How can a nanobody cover a surface that mixes exposed hydrophobic side chains with charges of both signs? This site on small ribosomal subunit protein bS6, from Bacillales Family X. Incertae Sedis, spreads such a mixture over strands and loops. A binder must shield the greasy parts from water without leaving buried charges unpaired.

Target sequence: MRRYEVLFILRPDLGEEAVAEHRERLQEIIRAQGGEIEKVEDMGKRRLAYEIKKFREGIYTVIYFRGTPQTVKEVERVLGITEAIIRHLVVKHDDDAA

Starting nanobody: EVQLVESGGGVVQPGGSLRLSCAASGFTFSRYAMYWYRQAAGIERELIAAIEPGGRTYYVDSVKGRFTISRDNSENTMYLQMNSLRAEDTGLYYCARPRRRNQQPVDPASDGGSWGQGTLVTVSS

The predicted pose of the binder on its target:
């Protein structure tokens, strides 16, 4: 298994419960695909450098996890079809020591 | 320490071109989004272009089709090719980086990003 981080940005108009649900659902998906959660970083609402889908703010989460390419494929699939998520990025950690 | 050094500014006639460079050091350049901002006299800095680690780009409408942002990760350098320059493009051009690699696309002015010193572009007839 390898280390990954996934950033996803939720619409700023979601309530706290909806944000928590999205964060928990993604963790469940990671575990269901054989992954392990290492850390969840709640970065909160941030002003965007530029407009995404007409929003100037977004609610940021970073999840650090260990998984396989299959884990990542399912994570990317789910994030890509989730309307409330305005941006996502998965980064593989194999050379980040510096 | 993080350092960003802009170069390539100068005086140019309307319709002319300039290429700006931003030399980066002190961090893993390839992992960060990079931004170009400009500041005209008496106006707040404004974002004009962004480039993500994966190469996805963003431009404000006023420069779209005229400016091209790019990066060379092997040289730790970001570029801004500016074509069809207009008088309203006059200003001090800054490169910027968000505070953390996983804070893309966070506005670096609002969250402790890193900035260069700026390079002056003057478009005059």
């Amino acid at each position: 298994m390898r280390r990954y981080e996934v950033l996803f940005i939720l619409r700023p108009d979601l309530g706290e419960e909806a944000v928590a649900e999205h964060r928990e659902r993604l963790q469940e998906i990671i575990r269901a695909q054989g992954g392990e959660i290492e850390k969840v970083e709640d970065m909160g609402k941030r002003r965007l450098a530029y407009e995404i889908k007409k929003f100037r703010e977004g609610i940021y989460t970073v999840i650090y996890f260990r998984g396989t390419p299959q884990t990542v494929k399912e994570v990317e699939r789910v994030l890509g079809i989730t309307e409330a998520i305005i941006r996502h990025l998965v980064v593989k950690h194999d050379d980040d020591a510096a | 320490e993080v350092q960003l050094v802009e170069s390539g500014g100068g005086v140019v006639q309307p319709g002319g071109s300039l290429r700006l460079s931003c030399a980066a050091s002190g961090f893993t350049f390839s992992r960060y989004a990079m931004y170009w901002y400009r500041q005209a006299a008496g106006i707040e800095r404004e974002l004009i272009a962004a480039i993500e680690p994966g190469g996805r780009t963003y431009y404000v409408d006023s420069v779209k089709g005229r400016f091209t942002i790019s990066r060379d990760n092997s040289e730790n350098t970001m570029y801004l090719q500016m074509n069809s320059l207009r008088a309203e493009d006059t200003g001090l051009y800054y490169c910027a980086r968000p505070r953390r690699r996983n804070q893309q696309p966070v506005d670096p002015a609002s969250d402790g990003g890193s900035w260069g010193q700026g390079t002056l572009v003057t478009v005059s007839s």

All structures and binding changes here are computed, not measured. Numbering runs sequentially along each chain and follows no antibody scheme. Each mutant is made from, and compared with, the best design so far, called the template.

## Asp107 to tyrosine

The binder's CDR3 Asp107 meets target Arg47 through packing, a salt bridge and a backbone hydrogen bond. Does p.Asp107Tyr raise, lower or preserve binding?

It lowers predicted binding, and the mutant cannot be placed reliably. A bulky, neutral ring probably cannot replace the charge pairing.

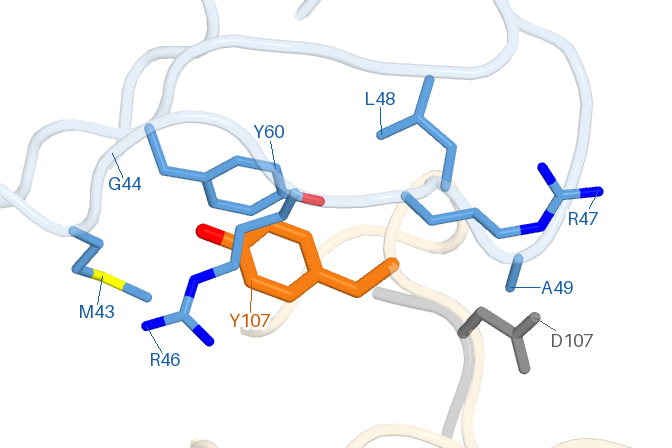
The p.Asp107Tyr mutant is laid onto the template's pose, with the old side chain gray, the new one orange, and target residues, including Arg46 and Arg47, blue. The close-ups each come from a single predicted structure, whose polar contacts are dashed; the description keeps to bonds found in a majority of the models.

## Tyr58 to valine

Tyr58, in CDR2, rests against target Tyr50. Which binds more strongly, p.Tyr58Val or the template?

The template does, by prediction. The mutant's position is uncertain, but valine may be too short to reproduce the contact between rings.

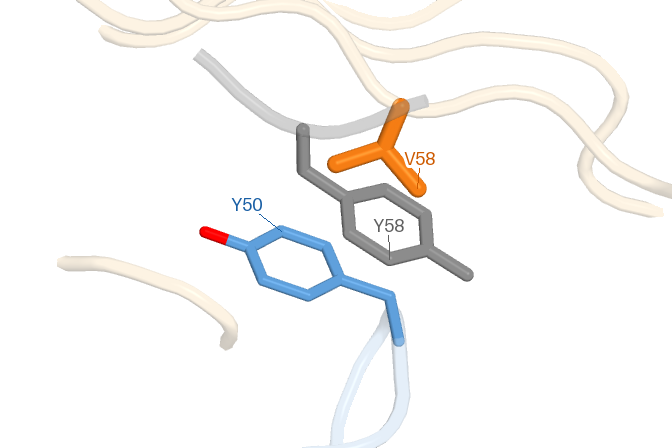
The p.Tyr58Val site appears beside target Tyr50.

## Gln103 to leucine

CDR3's Gln103 lies against target Met43. With p.Gln103Leu, would the binder hold on more firmly?

No, its modelled hold is about the same. Leucine also touches Met43, suggesting that this contact needs no amide.

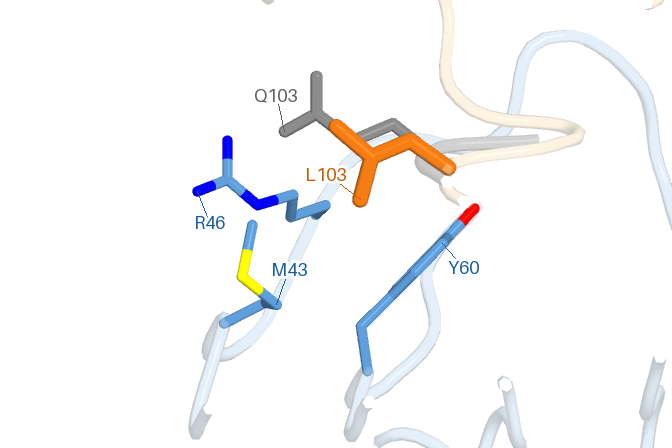
Target Met43, Arg46 and Tyr60 are drawn around p.Gln103Leu.

## Tyr35 to alanine

Tyr35, in CDR1, contacts target Ala49. What does p.Tyr35Ala do to binding?

Predicted binding falls. No dependable arrangement emerges, though a lone methyl group presumably leaves a gap beside the target loop.

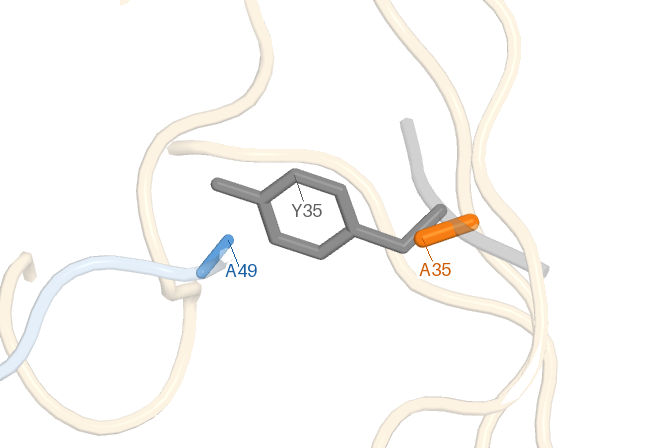
The p.Tyr35Ala mutation is shown with target Ala49.

## Arg31 to asparagine

CDR1's Arg31 forms a salt bridge with target Asp95. How does p.Arg31Asn rank against the template?

They look equivalent in the calculation. Asparagine only grazes target Val91 and Lys92, so the bridge seems dispensable. Elsewhere, binder Arg99 comes near the similarly charged target Arg46.

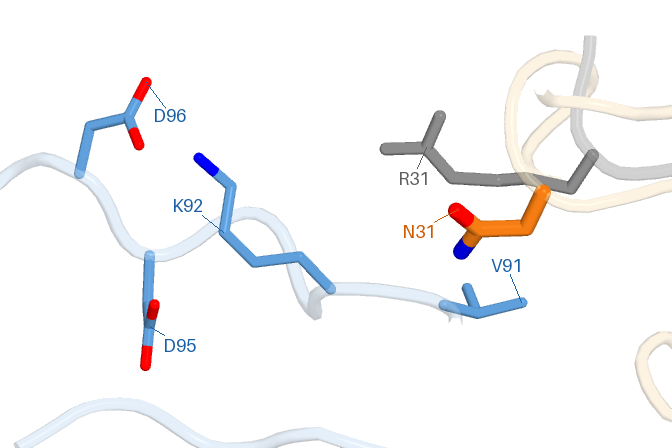
Target Val91, Lys92, Asp95 and Asp96 accompany p.Arg31Asn.

## Arg99 to serine

In the template, CDR3's Arg99 has no consistent target partner. Would p.Arg99Ser give a firmer hold?

Yes, a firmer hold is predicted, and this mutant becomes the template. Serine finds no regular partner either, and binder Val106 loses its backbone hydrogen bond to target Tyr60, so direct contacts do not explain the gain. Less repulsion from target Arg46 is one possibility.

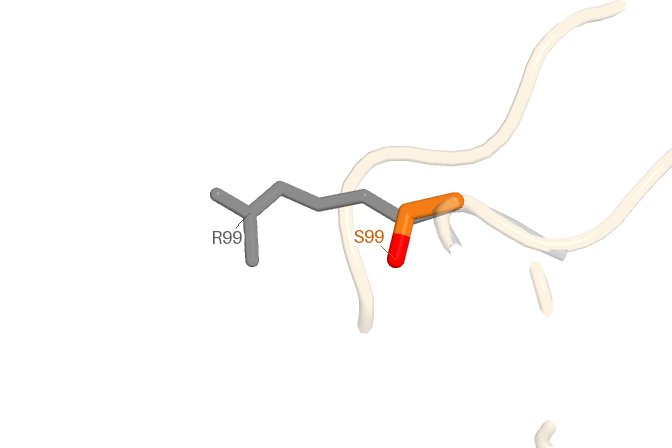
The p.Arg99Ser site has no target residue near enough to draw.

## Asn102 to threonine

CDR3's Asn102 sits against target Val91 in this template. Does p.Asn102Thr strengthen, weaken or maintain binding?

It weakens predicted binding greatly, leaving no trustworthy pose. Threonine lacks the amide and branches close to the backbone, and either feature could spoil the loop's fit.

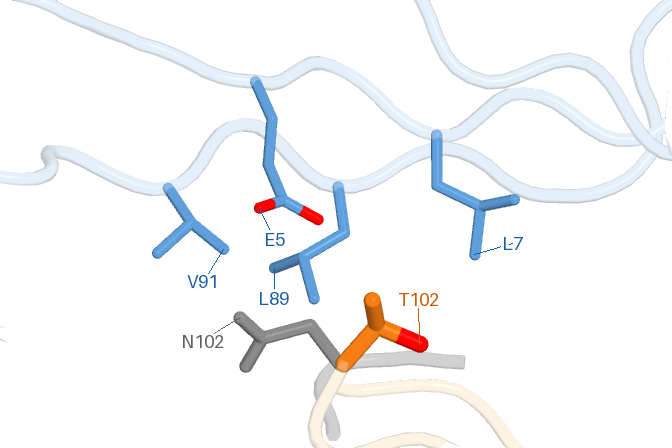
The p.Asn102Thr mutant is overlaid on the template's pose near target Glu5, Leu7, Leu89 and Val91.

## Asn102 to aspartate

The mutation p.Asn102Asp turns that same amide, beside target Val91, into a carboxylate. Is the mutant or the template stronger?

The template is predicted to be stronger. Aspartate keeps the shape but puts negative charge near target Glu5, which probably repels it.

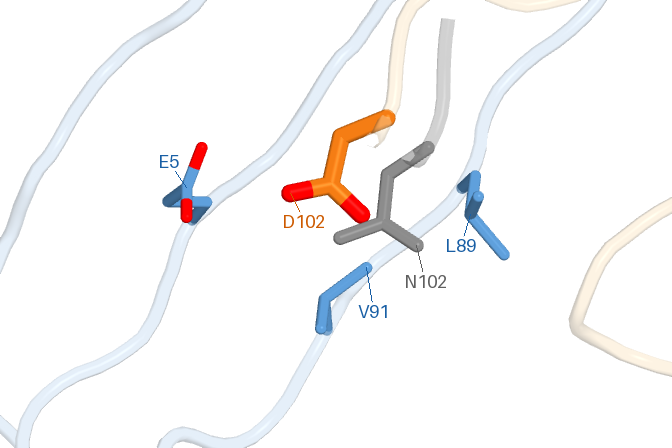
Target Glu5, Leu89 and Val91 surround p.Asn102Asp.

## Tyr58 to glycine

Binder Tyr58 still leans on target Tyr50. Would p.Tyr58Gly tighten the hold?

No, the computed hold is far looser, and the complex is poorly defined. Glycine removes the ring entirely and may also make the backbone too flexible.

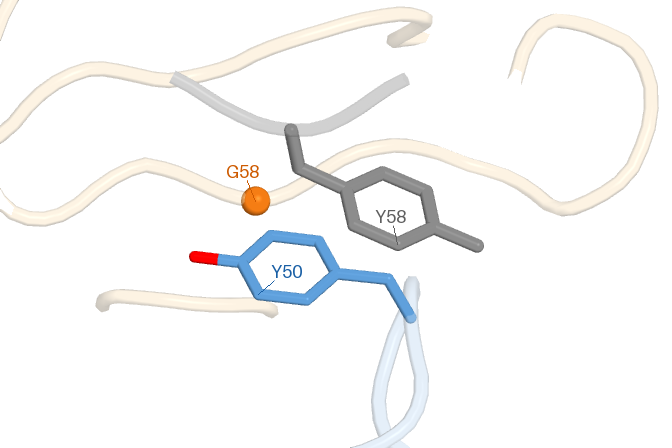
The p.Tyr58Gly mutation is drawn with target Tyr50.

## Ala50 to valine

The binder's Ala50, in CDR2, just brushes target Tyr50. Does p.Ala50Val raise, lower or preserve binding?

It raises predicted binding and joins Ser99 in the template. Valine packs against target Tyr50, its extra carbons probably filling spare room beside the ring. Binder Val106 also regains its backbone hydrogen bond to target Tyr60.

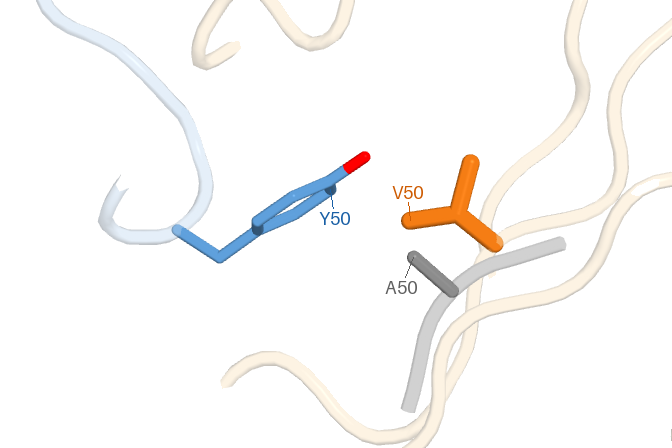
Target Tyr50 appears next to the binder's p.Ala50Val.

## Val106 to glutamine

Besides that bond, CDR3's Val106 contacts target Arg46. Which binds more strongly, p.Val106Gln or the template?

The prediction favors the template. Glutamine keeps the backbone bond but rests on target Tyr60 instead of Arg46. A compact, nonpolar side chain may fit this space better than a flexible, polar one.

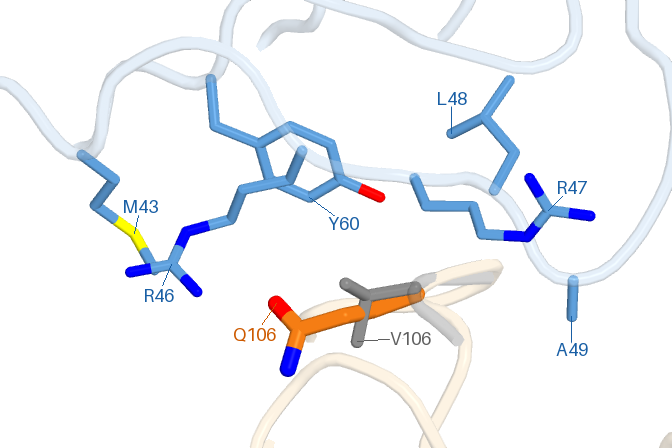
The p.Val106Gln site is shown among target residues including Arg46 and Tyr60.

## Tyr35 to phenylalanine

The mutation p.Tyr35Phe takes only the hydroxyl from the binder ring that touches target Ala49. Would the binder grip more firmly?

No, the expected grip is less firm. Phenylalanine still meets Ala49, as binder Asp107 now does too, so the contacts leave the loss unexplained. Alanine and phenylalanine both lack the hydroxyl, which might help organize the binder's own loops.

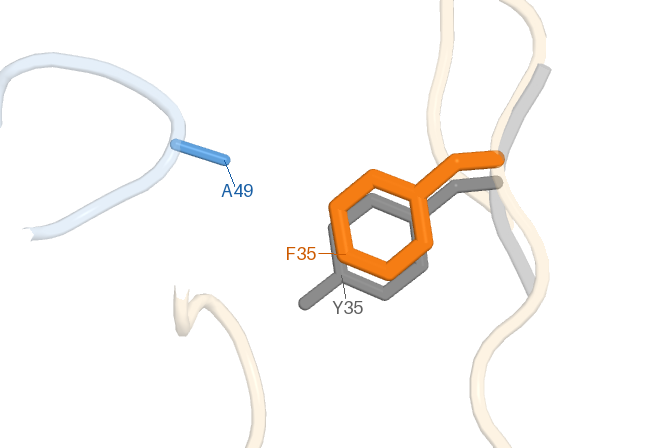
Target Ala49 is drawn beside p.Tyr35Phe.

## Arg31 to histidine

Binder Arg31 now lies against target Asp94 and forms a salt bridge with it. How does p.Arg31His affect binding?

Predicted binding is preserved. Histidine scarcely reaches Asp94, again suggesting that a charge pair here contributes little.

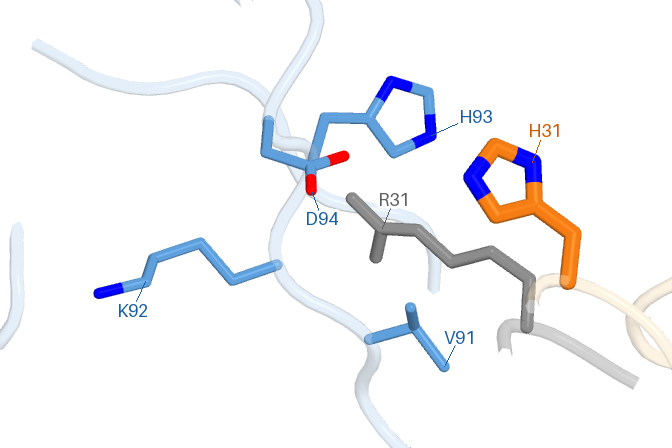
The p.Arg31His mutation appears with target Val91, Lys92, His93 and Asp94.

## Tyr58 to phenylalanine

With p.Tyr58Phe, the binder ring adjoining target Tyr50 has no hydroxyl. Does the mutant or the template bind more strongly?

Neither, as modelled. Phenylalanine maintains the packing, so the ring appears to be the useful part. Binder Arg100 loses a hydrogen bond to target Tyr64 without evident cost.

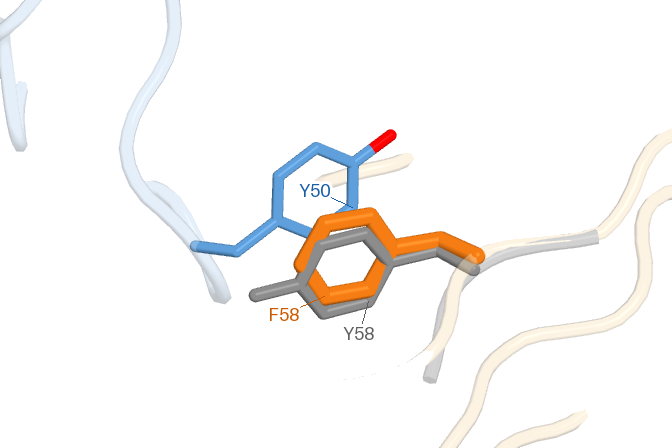
Target Tyr50 is shown alongside p.Tyr58Phe.

## Pro53 to isoleucine

CDR2's Pro53 makes no persistent contact with the target. Would p.Pro53Ile make the binder hold on more firmly?

Yes, far more firmly by prediction, and the mutation enters the template. Isoleucine reaches target Leu89, as does binder Gln104. Binder Glu52 gains a hydrogen bond to target Tyr50, and binder Ser110 settles against target Arg47. Covering the hydrophobic leucine probably helps, and replacing a rigid proline may let neighboring residues adjust.

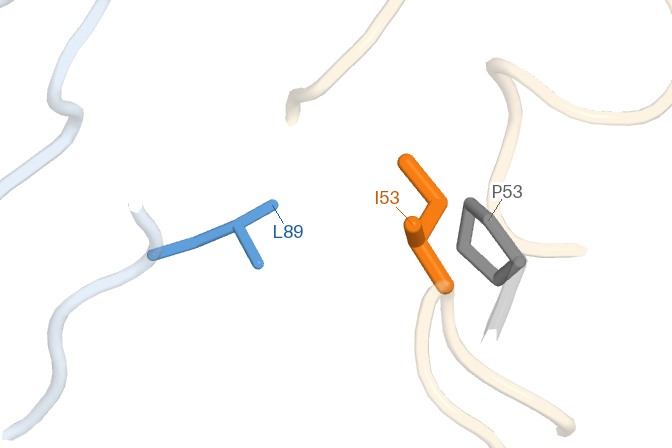
The p.Pro53Ile site is drawn with target Leu89.

## Tyr58 to tryptophan

The mutation p.Tyr58Trp enlarges the binder ring that meets target Tyr50. How does it rank against the template?

Their predicted binding is similar, so the template stays. Tryptophan keeps the contact, consistent with a general preference for an aromatic side chain. Binder Arg31 gains a hydrogen bond to target Lys92's backbone, with no clear benefit.

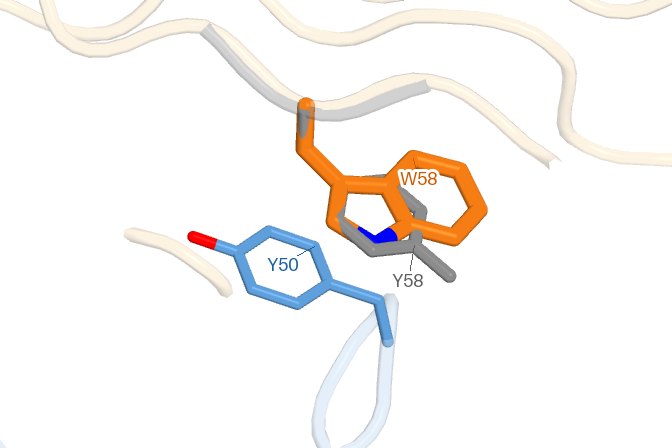
Target Tyr50 accompanies p.Tyr58Trp.

## What does this target want from a binder?

The best design is p.Ala50Val/p.Pro53Ile/p.Arg99Ser, which has a confidently modelled interface and far better predicted binding than the start.

Its sequence: EVQLVESGGGVVQPGGSLRLSCAASGFTFSRYAMYWYRQAAGIERELIAVIEIGGRTYYVDSVKGRFTISRDNSENTMYLQMNSLRAEDTGLYYCARPSRRNQQPVDPASDGGSWGQGTLVTVSS

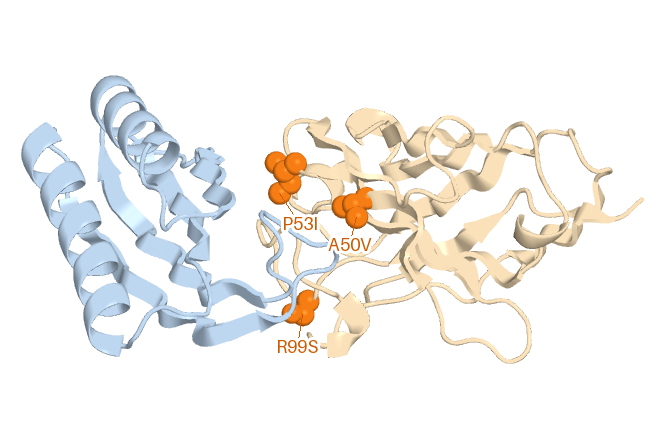
The final complex shows the target in pale blue and the binder in pale orange, with the side chains of p.Ala50Val/p.Pro53Ile/p.Arg99Ser as orange spheres.

The predictions favor nonpolar cover for two target residues. Leu89 takes isoleucine at binder position 53, while Tyr50 takes valine at binder position 50 and an aromatic ring at 58.

Along the target's stretch from Arg46 to Ala49, they favor keeping binder Tyr35 with its hydroxyl, compact Val106 and acidic Asp107. Binder Pro105 hydrogen bonds to the target backbone here and binder Asp111 pairs with Arg46, although no mutant tests either. Beside target Glu5 and Val91, binder position 102 prefers asparagine to threonine or aspartate.

Binder positions 31 and 103 tolerate the replacements tried, and 99 does better with serine than arginine. The predictions argue against removing rings from the interface, placing an acid beside target Glu5, or trading the acid facing target Arg47 for a bulky neutral residue.